# Shaping a nanobody against a 2Fe-2S protein

The chemical problem at this site is to cover a surface that mixes acidic side chains, small hydrophobic patches and exposed glycine-rich backbone. A binder must replace the water around the polar groups while fitting closely against the rest. The target is a 2Fe-2S iron-sulfur cluster binding domain-containing protein from Pseudomonadota, and the binder is a nanobody.

Target sequence: MPTVVYVQPDGTREEIQVPVGYSVMEGATMNGIAGIEAECGGACSCATCHAYIDPAWADRLPEMEDIEDAMLDSANERRETSRLTCQISVTEELDGLTVTVVPPY

Starting nanobody: QVQLQESGGGLVQPGGSLRLSCAASGSTDNIDAMGWYRQVPGKERELVATIADEGPPMFADSARGRFTISRGNAKNTVYLQMNNLKPEDTAVYYCWSRKAGRYLSYTWGQGTQVTVSS

Folding the sequences together gives this model.
């Protein structure tokens, strides 16, 4: 079962097992990870599931779709490594994926 | 677009049971996961249970062992069987669905109230 690592702004690491077929956002909300929210339901209609992808993993993710890119422009503190975690499906190849939580406000 | 219709909520005594149902209509061909969130006023939504086309059903710790989740034969209906209900299960329960495609698209239902009280 793949493990996703959620890094809090203070550097605390939370390692969560997330089954294949679920999104990084779903793993976070199932396990009460602070700072990743599904307020809008994850249809790229808000940026509450925003996180920074660890650079070691960025090349392994699917390319960002135009709708995700546009929504990230309204996100708090967007960076080059920004993604919406509702758009990242966990796979066996992503075992160990590390993301840094970005508070939505 | 997908439309979701919840049913089965209501008032029940502690220790009782309820079965929630949710039917998806509209463009349902690519729904690859369905599930339930709940929300107590003033608190963040809690993912309660989810079932995807692949992988096992997932449950929050608060629901594990008491709730079961299943899909109908056509995979556009999801059921939540809630047993041994407790007052802390009181919340609005929202059905959700996930459509796969070029991007993942989530749809929420309007919610159904579950109240567990003597």
């Amino acid at each position: 079962m793949p493990t996703v690592v959620y890094v809090q702004p203070d550097g605390t690491r939370e390692e969560i097992q997330v089954p294949v077929g679920y999104s990084v956002m779903e793993g976070a909300t199932m396990n009460g990870i602070a700072g990743i929210e599904a307020e809008c339901g994850g249809a790229c209609s808000c940026a509450t599931c925003h996180a920074y992808i660890d650079p070691a993993w960025a090349d392994r993710l699917p390319e960002m779709e135009d709708i995700e890119d546009a929504m990230l422009d309204s996100a708090n503190e967007r960076r080059e490594t920004s993604r919406l975690t509702c758009q990242i499906s966990v796979t066996e190849e992503l075992d160990g994926l590390t993301v840094t939580v970005v508070p939505p406000y | 677009q997908v439309q979701l219709q919840e049913s089965g909520g209501g008032l029940v005594q502690p220790g009782g049971s309820l079965r929630l149902s949710c039917a998806a209509s509209g463009s349902t061909d690519n729904i690859d996961a369905m599930g339930w969130y709940r929300q107590v006023p003033g608190k963040e939504r809690e993912l309660v249970a989810t079932i995807a086309d692949e992988g096992p059903p997932m449950f929050a710790d608060s629901a594990r062992g008491r709730f079961t989740i299943s899909r109908g034969n056509a995979k556009n209906t999801v059921y939540l069987q809630m047993n041994n209900l407790k007052p802390e299960d009181t919340a609005v329960y929202y059905c959700w669905s996930r459509k796969a495609g070029r991007y993942l698209s989530y749809t929420w239902g309007q919610g159904t109230q579950v109240t567990v009280s003597s």

All structures and binding outcomes here are computed, not measured. Numbering runs sequentially along each chain, without an antibody numbering scheme. Every substitution is in the binder and is made on the incumbent, the best design so far.

## p.Gly55Asp, p.Arg102Lys, p.Leu104Tyr and p.Tyr106Leu

Do these substitutions make the nanobody stick better? No, predicted binding is far worse, and no reliable pose emerges. In the incumbent's CDR3, Arg102 pairs with target Glu65, and Tyr106 hydrogen-bonds to target Ser23 and Glu26. Leucine cannot supply those hydrogen bonds, although four simultaneous changes obscure the cause.

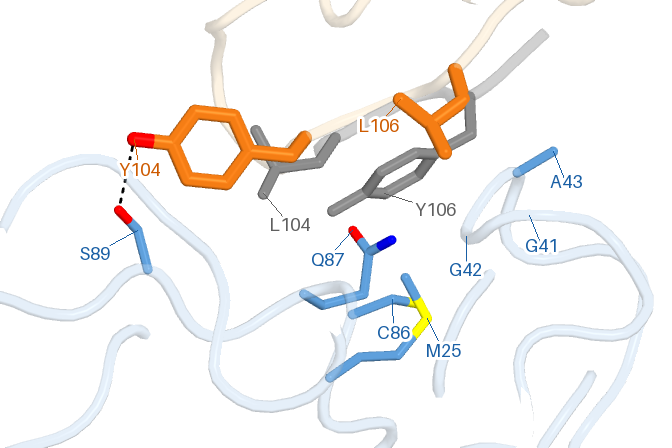
Binder p.Tyr106Leu and p.Leu104Tyr appear near target Met25 and Gln87, with old side chains gray, new ones orange and target residues blue. Here and below, any dashes link polar atoms that lie close in one sampled model; only those that persist from model to model count as bonds in the text.

## p.Thr50Ser, p.Pro57Tyr, p.Arg98Tyr and p.Tyr103Leu

Is it correct to say that this design outperforms the incumbent? No, it is predicted to underperform badly, with no dependable placement. The incumbent's Arg98, in CDR3, forms a salt bridge with target Glu26 and a hydrogen bond to the target's Gly21 backbone. Tyrosine lacks the charge for that bridge, one plausible cost.

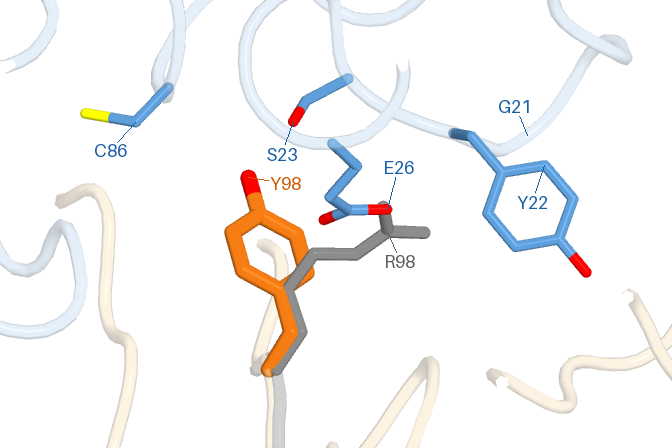
Binder p.Arg98Tyr is laid onto the earlier pose near target Gly21 and Glu26.

## p.Phe59Gln, p.Arg102Gln, p.Tyr103Arg and p.Leu104Pro

Which binds more tightly, this design or the incumbent? The models strongly favor the incumbent and cannot place the variant confidently. Glutamine removes the charge facing target Glu65, arginine replaces a ring resting on target Ile67, and proline constrains a backbone that hydrogen-bonds to target Gln87. Any of these could matter.

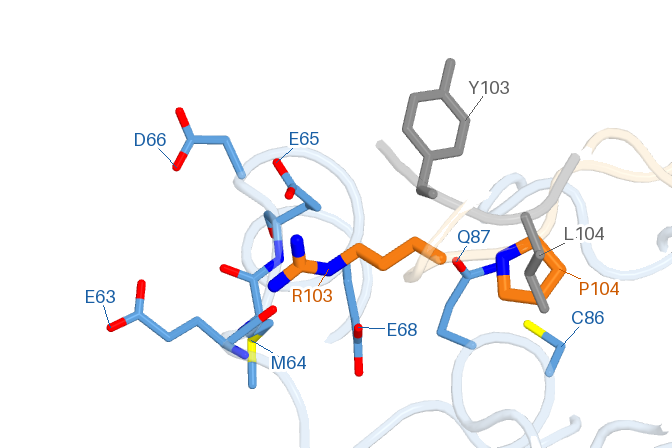
Binder p.Tyr103Arg and p.Leu104Pro are laid onto the earlier pose near target Glu65 and Gln87.

## p.Thr28Ile and p.Asp29Ser

Does this pair improve the grip? No, predicted binding stays roughly where it was. Neither CDR1 position makes lasting contact with the target before or after, which probably explains the indifference. The incumbent stays.

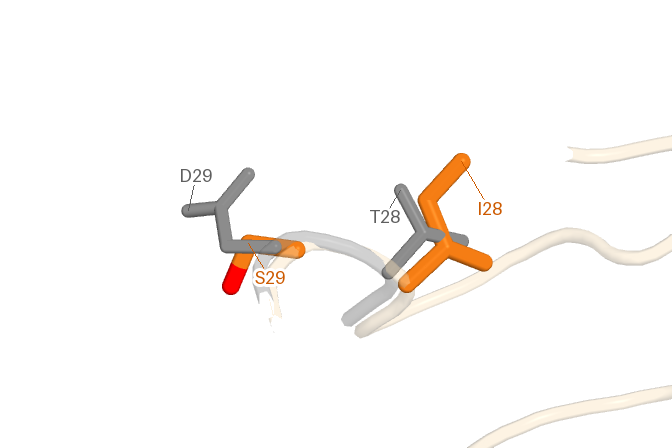
Binder p.Thr28Ile and p.Asp29Ser are shown with no target residue close enough to draw.

## p.Phe59Ser, p.Leu104Phe and p.Tyr106Asn

Does this design outperform the incumbent? No, predicted performance is on par, so it is not kept. Phe104 retains the backbone hydrogen bond to target Gln87 and adds packing against Gln87 and Ser89. Asn106 trades tyrosine's bonds to target Ser23 and Glu26 for bonds to the Cys40 and Gly41 backbone. Binder Asp61 also gains contact with target Met30 and Asn31. Gains and losses may cancel.

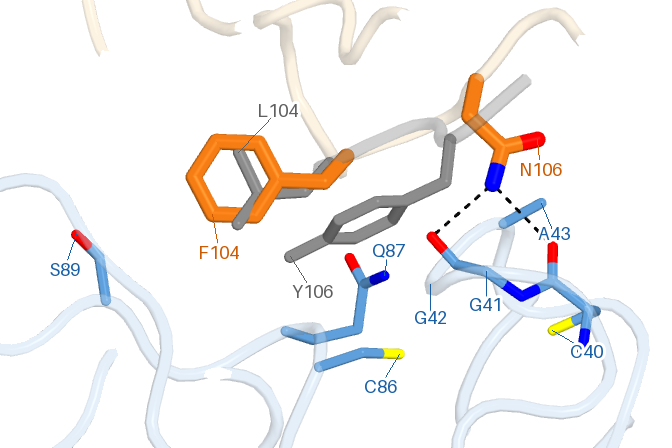
Binder p.Tyr106Asn and p.Leu104Phe appear near target Cys40, Gly41 and Gln87.

## p.Ile51Met, p.Pro57Val, p.Arg98Lys and p.Tyr106His

Between this design and the incumbent, which holds tighter? The incumbent, by a wide predicted margin; the variant's pose is unresolved. Lysine keeps the charge at 98, but may not span target Gly21 and Glu26 as arginine's forked tip does. Tyr106's hydroxyl also disappears, so the cause is uncertain.

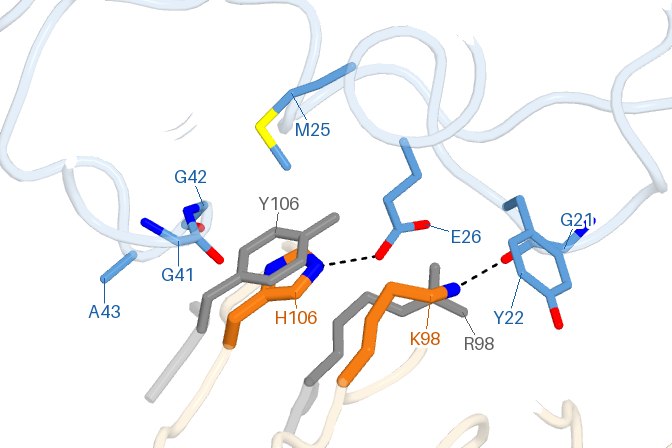
Binder p.Tyr106His and p.Arg98Lys appear near target Gly21, Met25 and Glu26.

## p.Pro56Lys and p.Arg98His

Do these substitutions strengthen binding? No, the prediction worsens and gives no trustworthy pose. The incumbent's Pro56, in CDR2, rests against target Pro19, and lysine replaces its compact ring with a flexible, charged chain. Histidine, short and mostly neutral, is probably a poor partner for target Glu26.

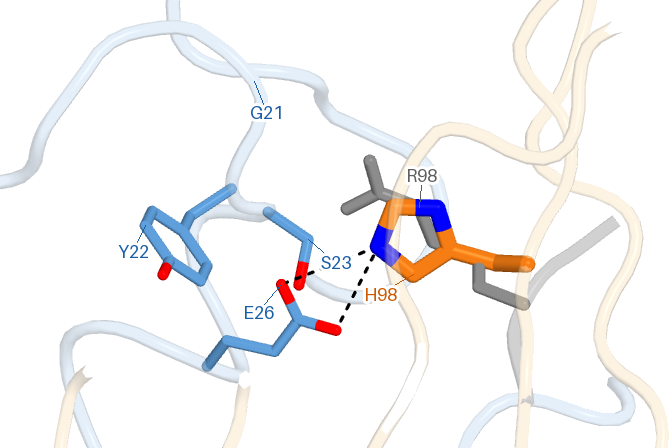
Binder p.Arg98His appears near target Gly21 and Glu26.

## p.Met58Ile, p.Leu104Tyr and p.Tyr106Asn

Is it fair to say this design beats the incumbent? No, it falls far behind in prediction, without a settled pose. Asn106 is tolerated in an earlier combination, so suspicion shifts toward its companions. Met58 in CDR2 lies against target Pro19, Tyr22 and Met30, a patch that branched isoleucine may fit poorly.

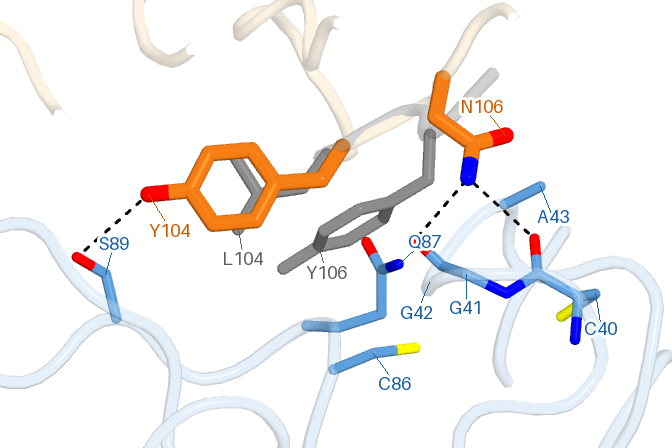
Binder p.Tyr106Asn and p.Leu104Tyr appear near target Gly41 and Gln87.

## p.Thr50Ile, p.Ala52Leu and p.Arg98Ser

Which is the tighter binder, this design or the incumbent? The incumbent is predicted to be much tighter, and the variant cannot be placed reliably. Two CDR2 residues touching target Tyr22 grow larger, while serine removes the reach and charge serving target Glu26. These effects cannot be separated.

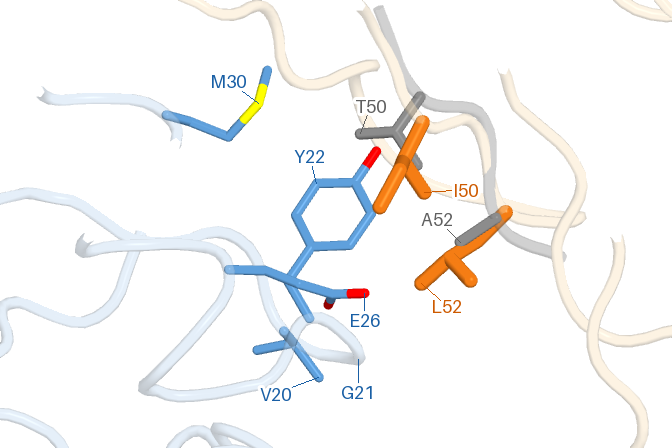
Binder p.Ala52Leu and p.Thr50Ile appear near target Gly21 and Tyr22.

## p.Thr50Val, p.Pro56Val, p.Arg98Pro and p.Ser105Leu

Does this set help the nanobody stick? No, modelled binding drops sharply, leaving no convincing pose. Residues touching target Tyr22 and Pro19 change, but the likelier problem is proline at 98, which cannot pair with target Glu26 and may distort CDR3.

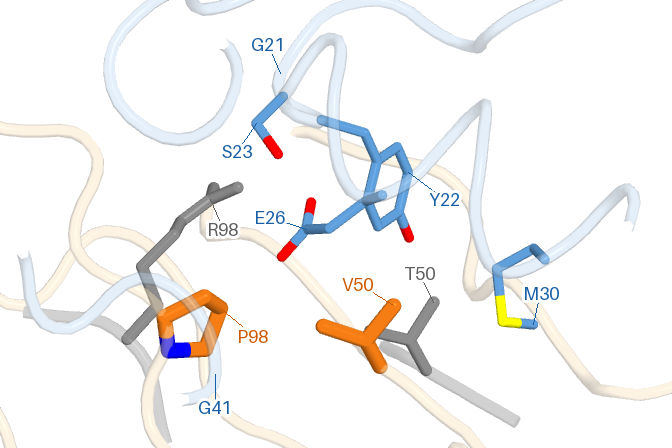
Binder p.Arg98Pro and p.Thr50Val appear near target Tyr22 and Glu26.

## p.Met58Asn and p.Arg98Tyr

Can this design be said to outperform the incumbent? No, it is predicted to do far worse, and its placement is uncertain. Asparagine puts a short polar group where methionine covers target Pro19, Tyr22 and Met30. Tyrosine again removes the charge facing target Glu26. Both losses may contribute.

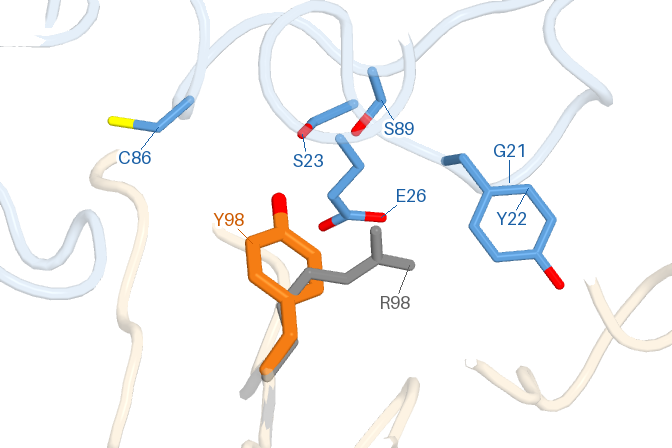
Binder p.Arg98Tyr is laid onto the earlier pose near target Gly21, Ser23 and Glu26.

## p.Tyr103Arg, p.Leu104Val and p.Tyr106Leu

Set against the incumbent, does this design bind more tightly? The prediction heavily favors the incumbent and finds no firm pose for the variant. CDR3 loses two rings, one on target Ile67 and one against target Met25, Glu26, Gly41 and Gly42. The replacements may not cover those surfaces.

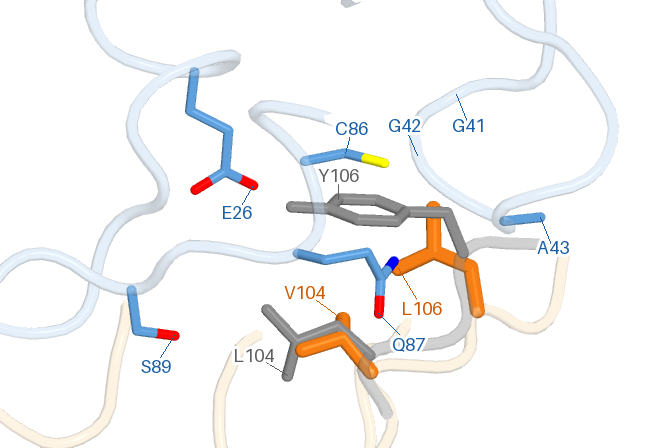
Binder p.Tyr106Leu and p.Leu104Val appear near target Glu26, Gly42 and Gln87.

## p.Phe59Ile, p.Arg102Tyr, p.Leu104Asp and p.Tyr106Arg

Do these substitutions improve binding? No, computed binding is much worse, with no credible pose. The salt-bridge partner of target Glu65 goes, and aspartate brings negative charge toward an acidic surface. Arginine at 106 could in principle pair with target Glu26, but no net benefit appears.

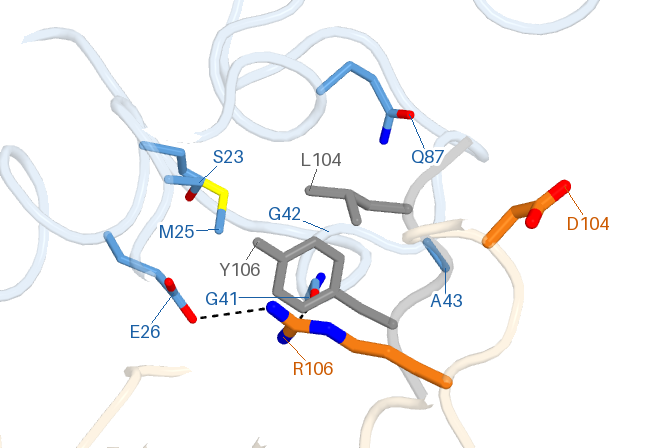
Binder p.Tyr106Arg and p.Leu104Asp appear near target Glu26 and Gln87.

## p.Thr50Met, p.Ile51Asp, p.Glu54Met and p.Pro56Glu

Is it correct that this design surpasses the incumbent? No, the two are predicted to be level, and the incumbent stays. Met50 adds a backbone hydrogen bond with target Tyr22 and packing against target Glu26. Glu56 keeps its backbone bond to Tyr22 but gives up target Pro19, and binder Tyr106 loses its bond to target Ser23. This looks like an even exchange.

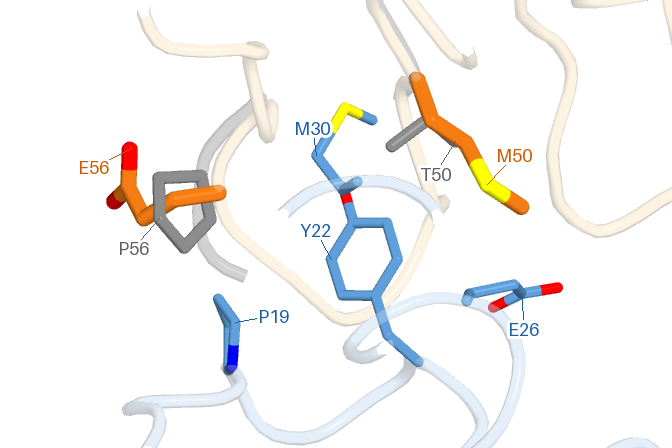
Binder p.Thr50Met and p.Pro56Glu appear near target Pro19, Tyr22 and Glu26.

## p.Ile51Met and p.Tyr106Phe

Which binds better, this design or the incumbent? The incumbent does in prediction, and the variant lacks a reliable pose. Phenylalanine drops the hydroxyl available to target Ser23 and Glu26, perhaps leaving a wholly nonpolar ring among polar groups. Ile51 only grazes target Tyr22, but its replacement could affect CDR2's shape.

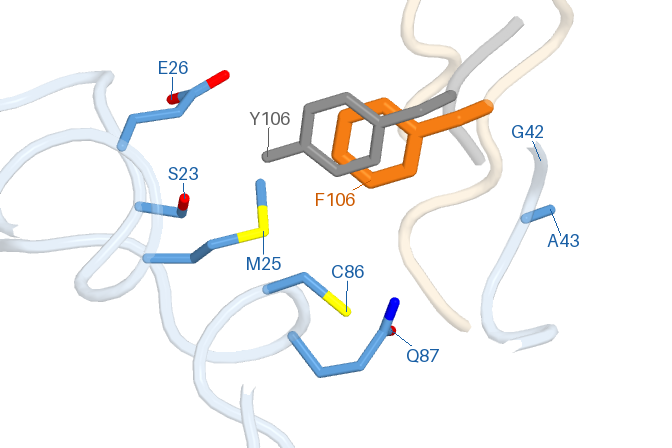
Binder p.Tyr106Phe appears near target Ser23, Met25 and Glu26.

## p.Asp29Ser, p.Ala52Leu, p.Glu54Gly and p.Pro57Val

Do these substitutions make the nanobody stick better? Yes, predicted binding improves, and all four carry forward in a new incumbent. Leu52 covers target Gly21 as well as Tyr22, while Gly54 removes a negative charge and a glancing contact with target Val20. Elsewhere, binder Pro56 settles against target Tyr22, and binder Leu47 and Tyr106 gain hydrogen bonds to the backbone of target Thr29 and Cys86, respectively.

Better coverage around Tyr22 may help, though no substitution earns sole credit. Leu52's presence here suggests that its earlier setback owes more to its companions.

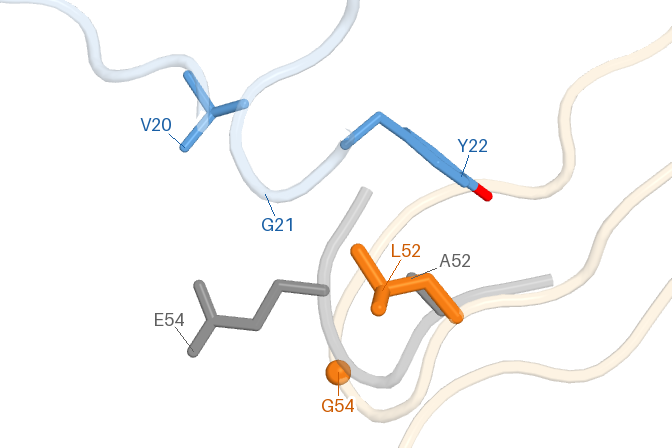
Binder p.Ala52Leu and p.Glu54Gly appear near target Val20, Gly21 and Tyr22.

## p.Leu52Phe, p.Arg98Lys, p.Tyr106Asp and p.Thr107Phe

Does this design outperform the incumbent? No, it is predicted to underperform severely, with no secure pose. Aspartate places negative charge where tyrosine bonds to target Glu26, and lysine again replaces that glutamate's arginine partner. Phenylalanine at 52 might also crowd target Gly21 and Tyr22.

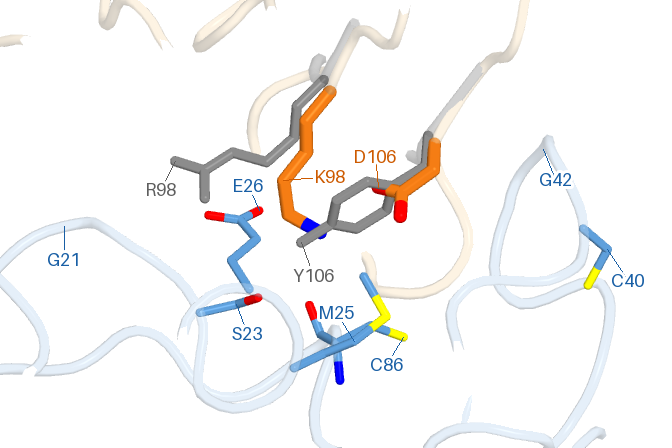
Binder p.Tyr106Asp and p.Arg98Lys are laid onto the earlier pose near target Gly21, Glu26 and Cys86.

## p.Thr50Ala and p.Ile51Thr

Which binds more tightly, this design or the incumbent? This design is predicted to, and it becomes the incumbent. Ala50 still packs against target Tyr22 and adds a backbone hydrogen bond to it. Thr51 remains marginal, and binder Pro56 loses its Tyr22 packing. The new bond may help, but Met50 also makes it without a net gain, so the contacts explain only part of the result.

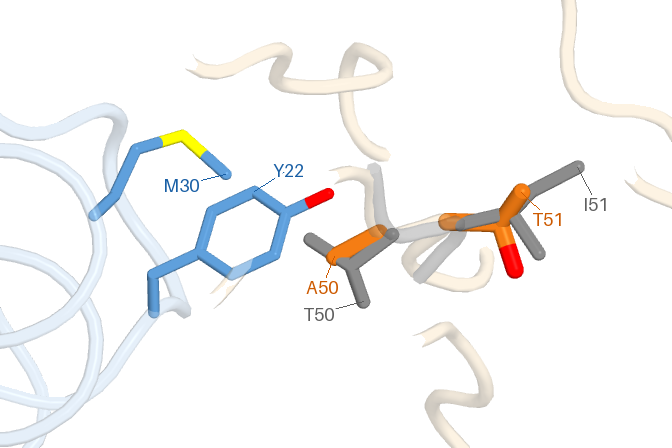
Binder p.Thr50Ala and p.Ile51Thr appear near target Tyr22 and Met30.

## p.Tyr103Phe, p.Ser105Tyr and p.Tyr106His

Does this trio strengthen the hold? Yes, predicted binding improves, and all three are kept. Where Tyr103 rests on target Ile67 alone, Phe103 also reaches Glu68, Met71 and Gln87. Tyr105 only brushes target Ile67. His106 gives up tyrosine's hydrogen bonds but still packs against target Cys86, and framework Glu44 gains a bond to the target's Gly35 backbone.

Broader packing at 103 may outweigh the losses at 106. Histidine at 106 also appears in an earlier setback, so its effect probably depends on its company.

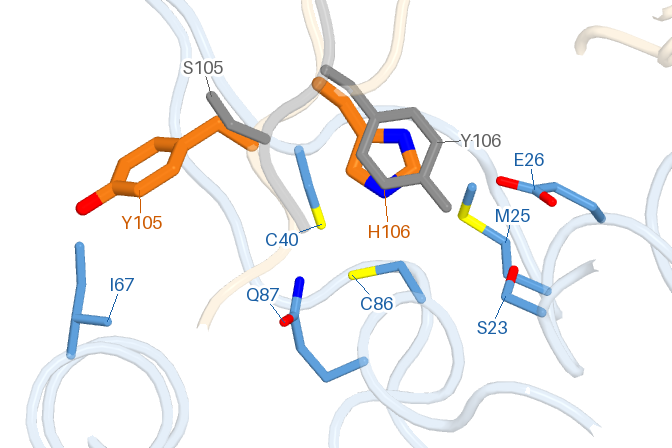
Binder p.Tyr106His and p.Ser105Tyr appear near target Ile67, Cys86 and Gln87.

## The resulting nanobody

This last incumbent is the best design overall. It is predicted to bind far better than the start, although confidence in its modelled interface is only moderate.

Final sequence: QVQLQESGGGLVQPGGSLRLSCAASGSTSNIDAMGWYRQVPGKERELVAATLDGGPVMFADSARGRFTISRGNAKNTVYLQMNNLKPEDTAVYYCWSRKAGRFLYHTWGQGTQVTVSS

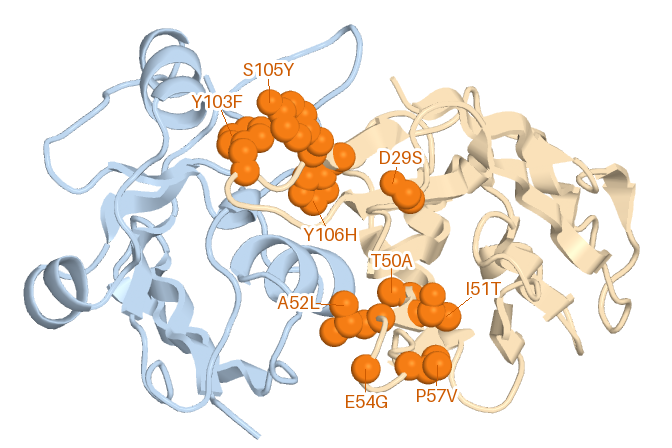
The whole final complex shows the target in pale blue and the binder in pale orange, with side chains that differ from the start as orange spheres.

## What this target wants from a binder

The predictions favor arginine at binder position 98, linking target Glu26 and the Gly21 backbone. Every design replacing it fares worse, even with lysine, although it is never changed alone.

Around target Tyr22, they favor close nonpolar coverage from Ala50, Leu52, Pro56 and Met58, supported by backbone hydrogen bonds. In CDR3, they favor Phe103 against the target's Ile67 and Met71 patch, Arg102 beside target Glu65, and leucine or phenylalanine at 104, keeping the backbone bond to target Gln87. Position 106 accepts tyrosine, histidine or asparagine in suitable combinations, all able to hydrogen-bond. Binder Tyr37, Leu47, Trp96 and Trp108 also carry the interface, but alternatives are untested.

On evidence from combined substitutions, the predictions discourage replacing Arg98, Arg102 or Met58, putting aspartate at 104 or 106, and making 106 purely nonpolar. Changes at CDR1 positions 28 and 29 appear to offer little.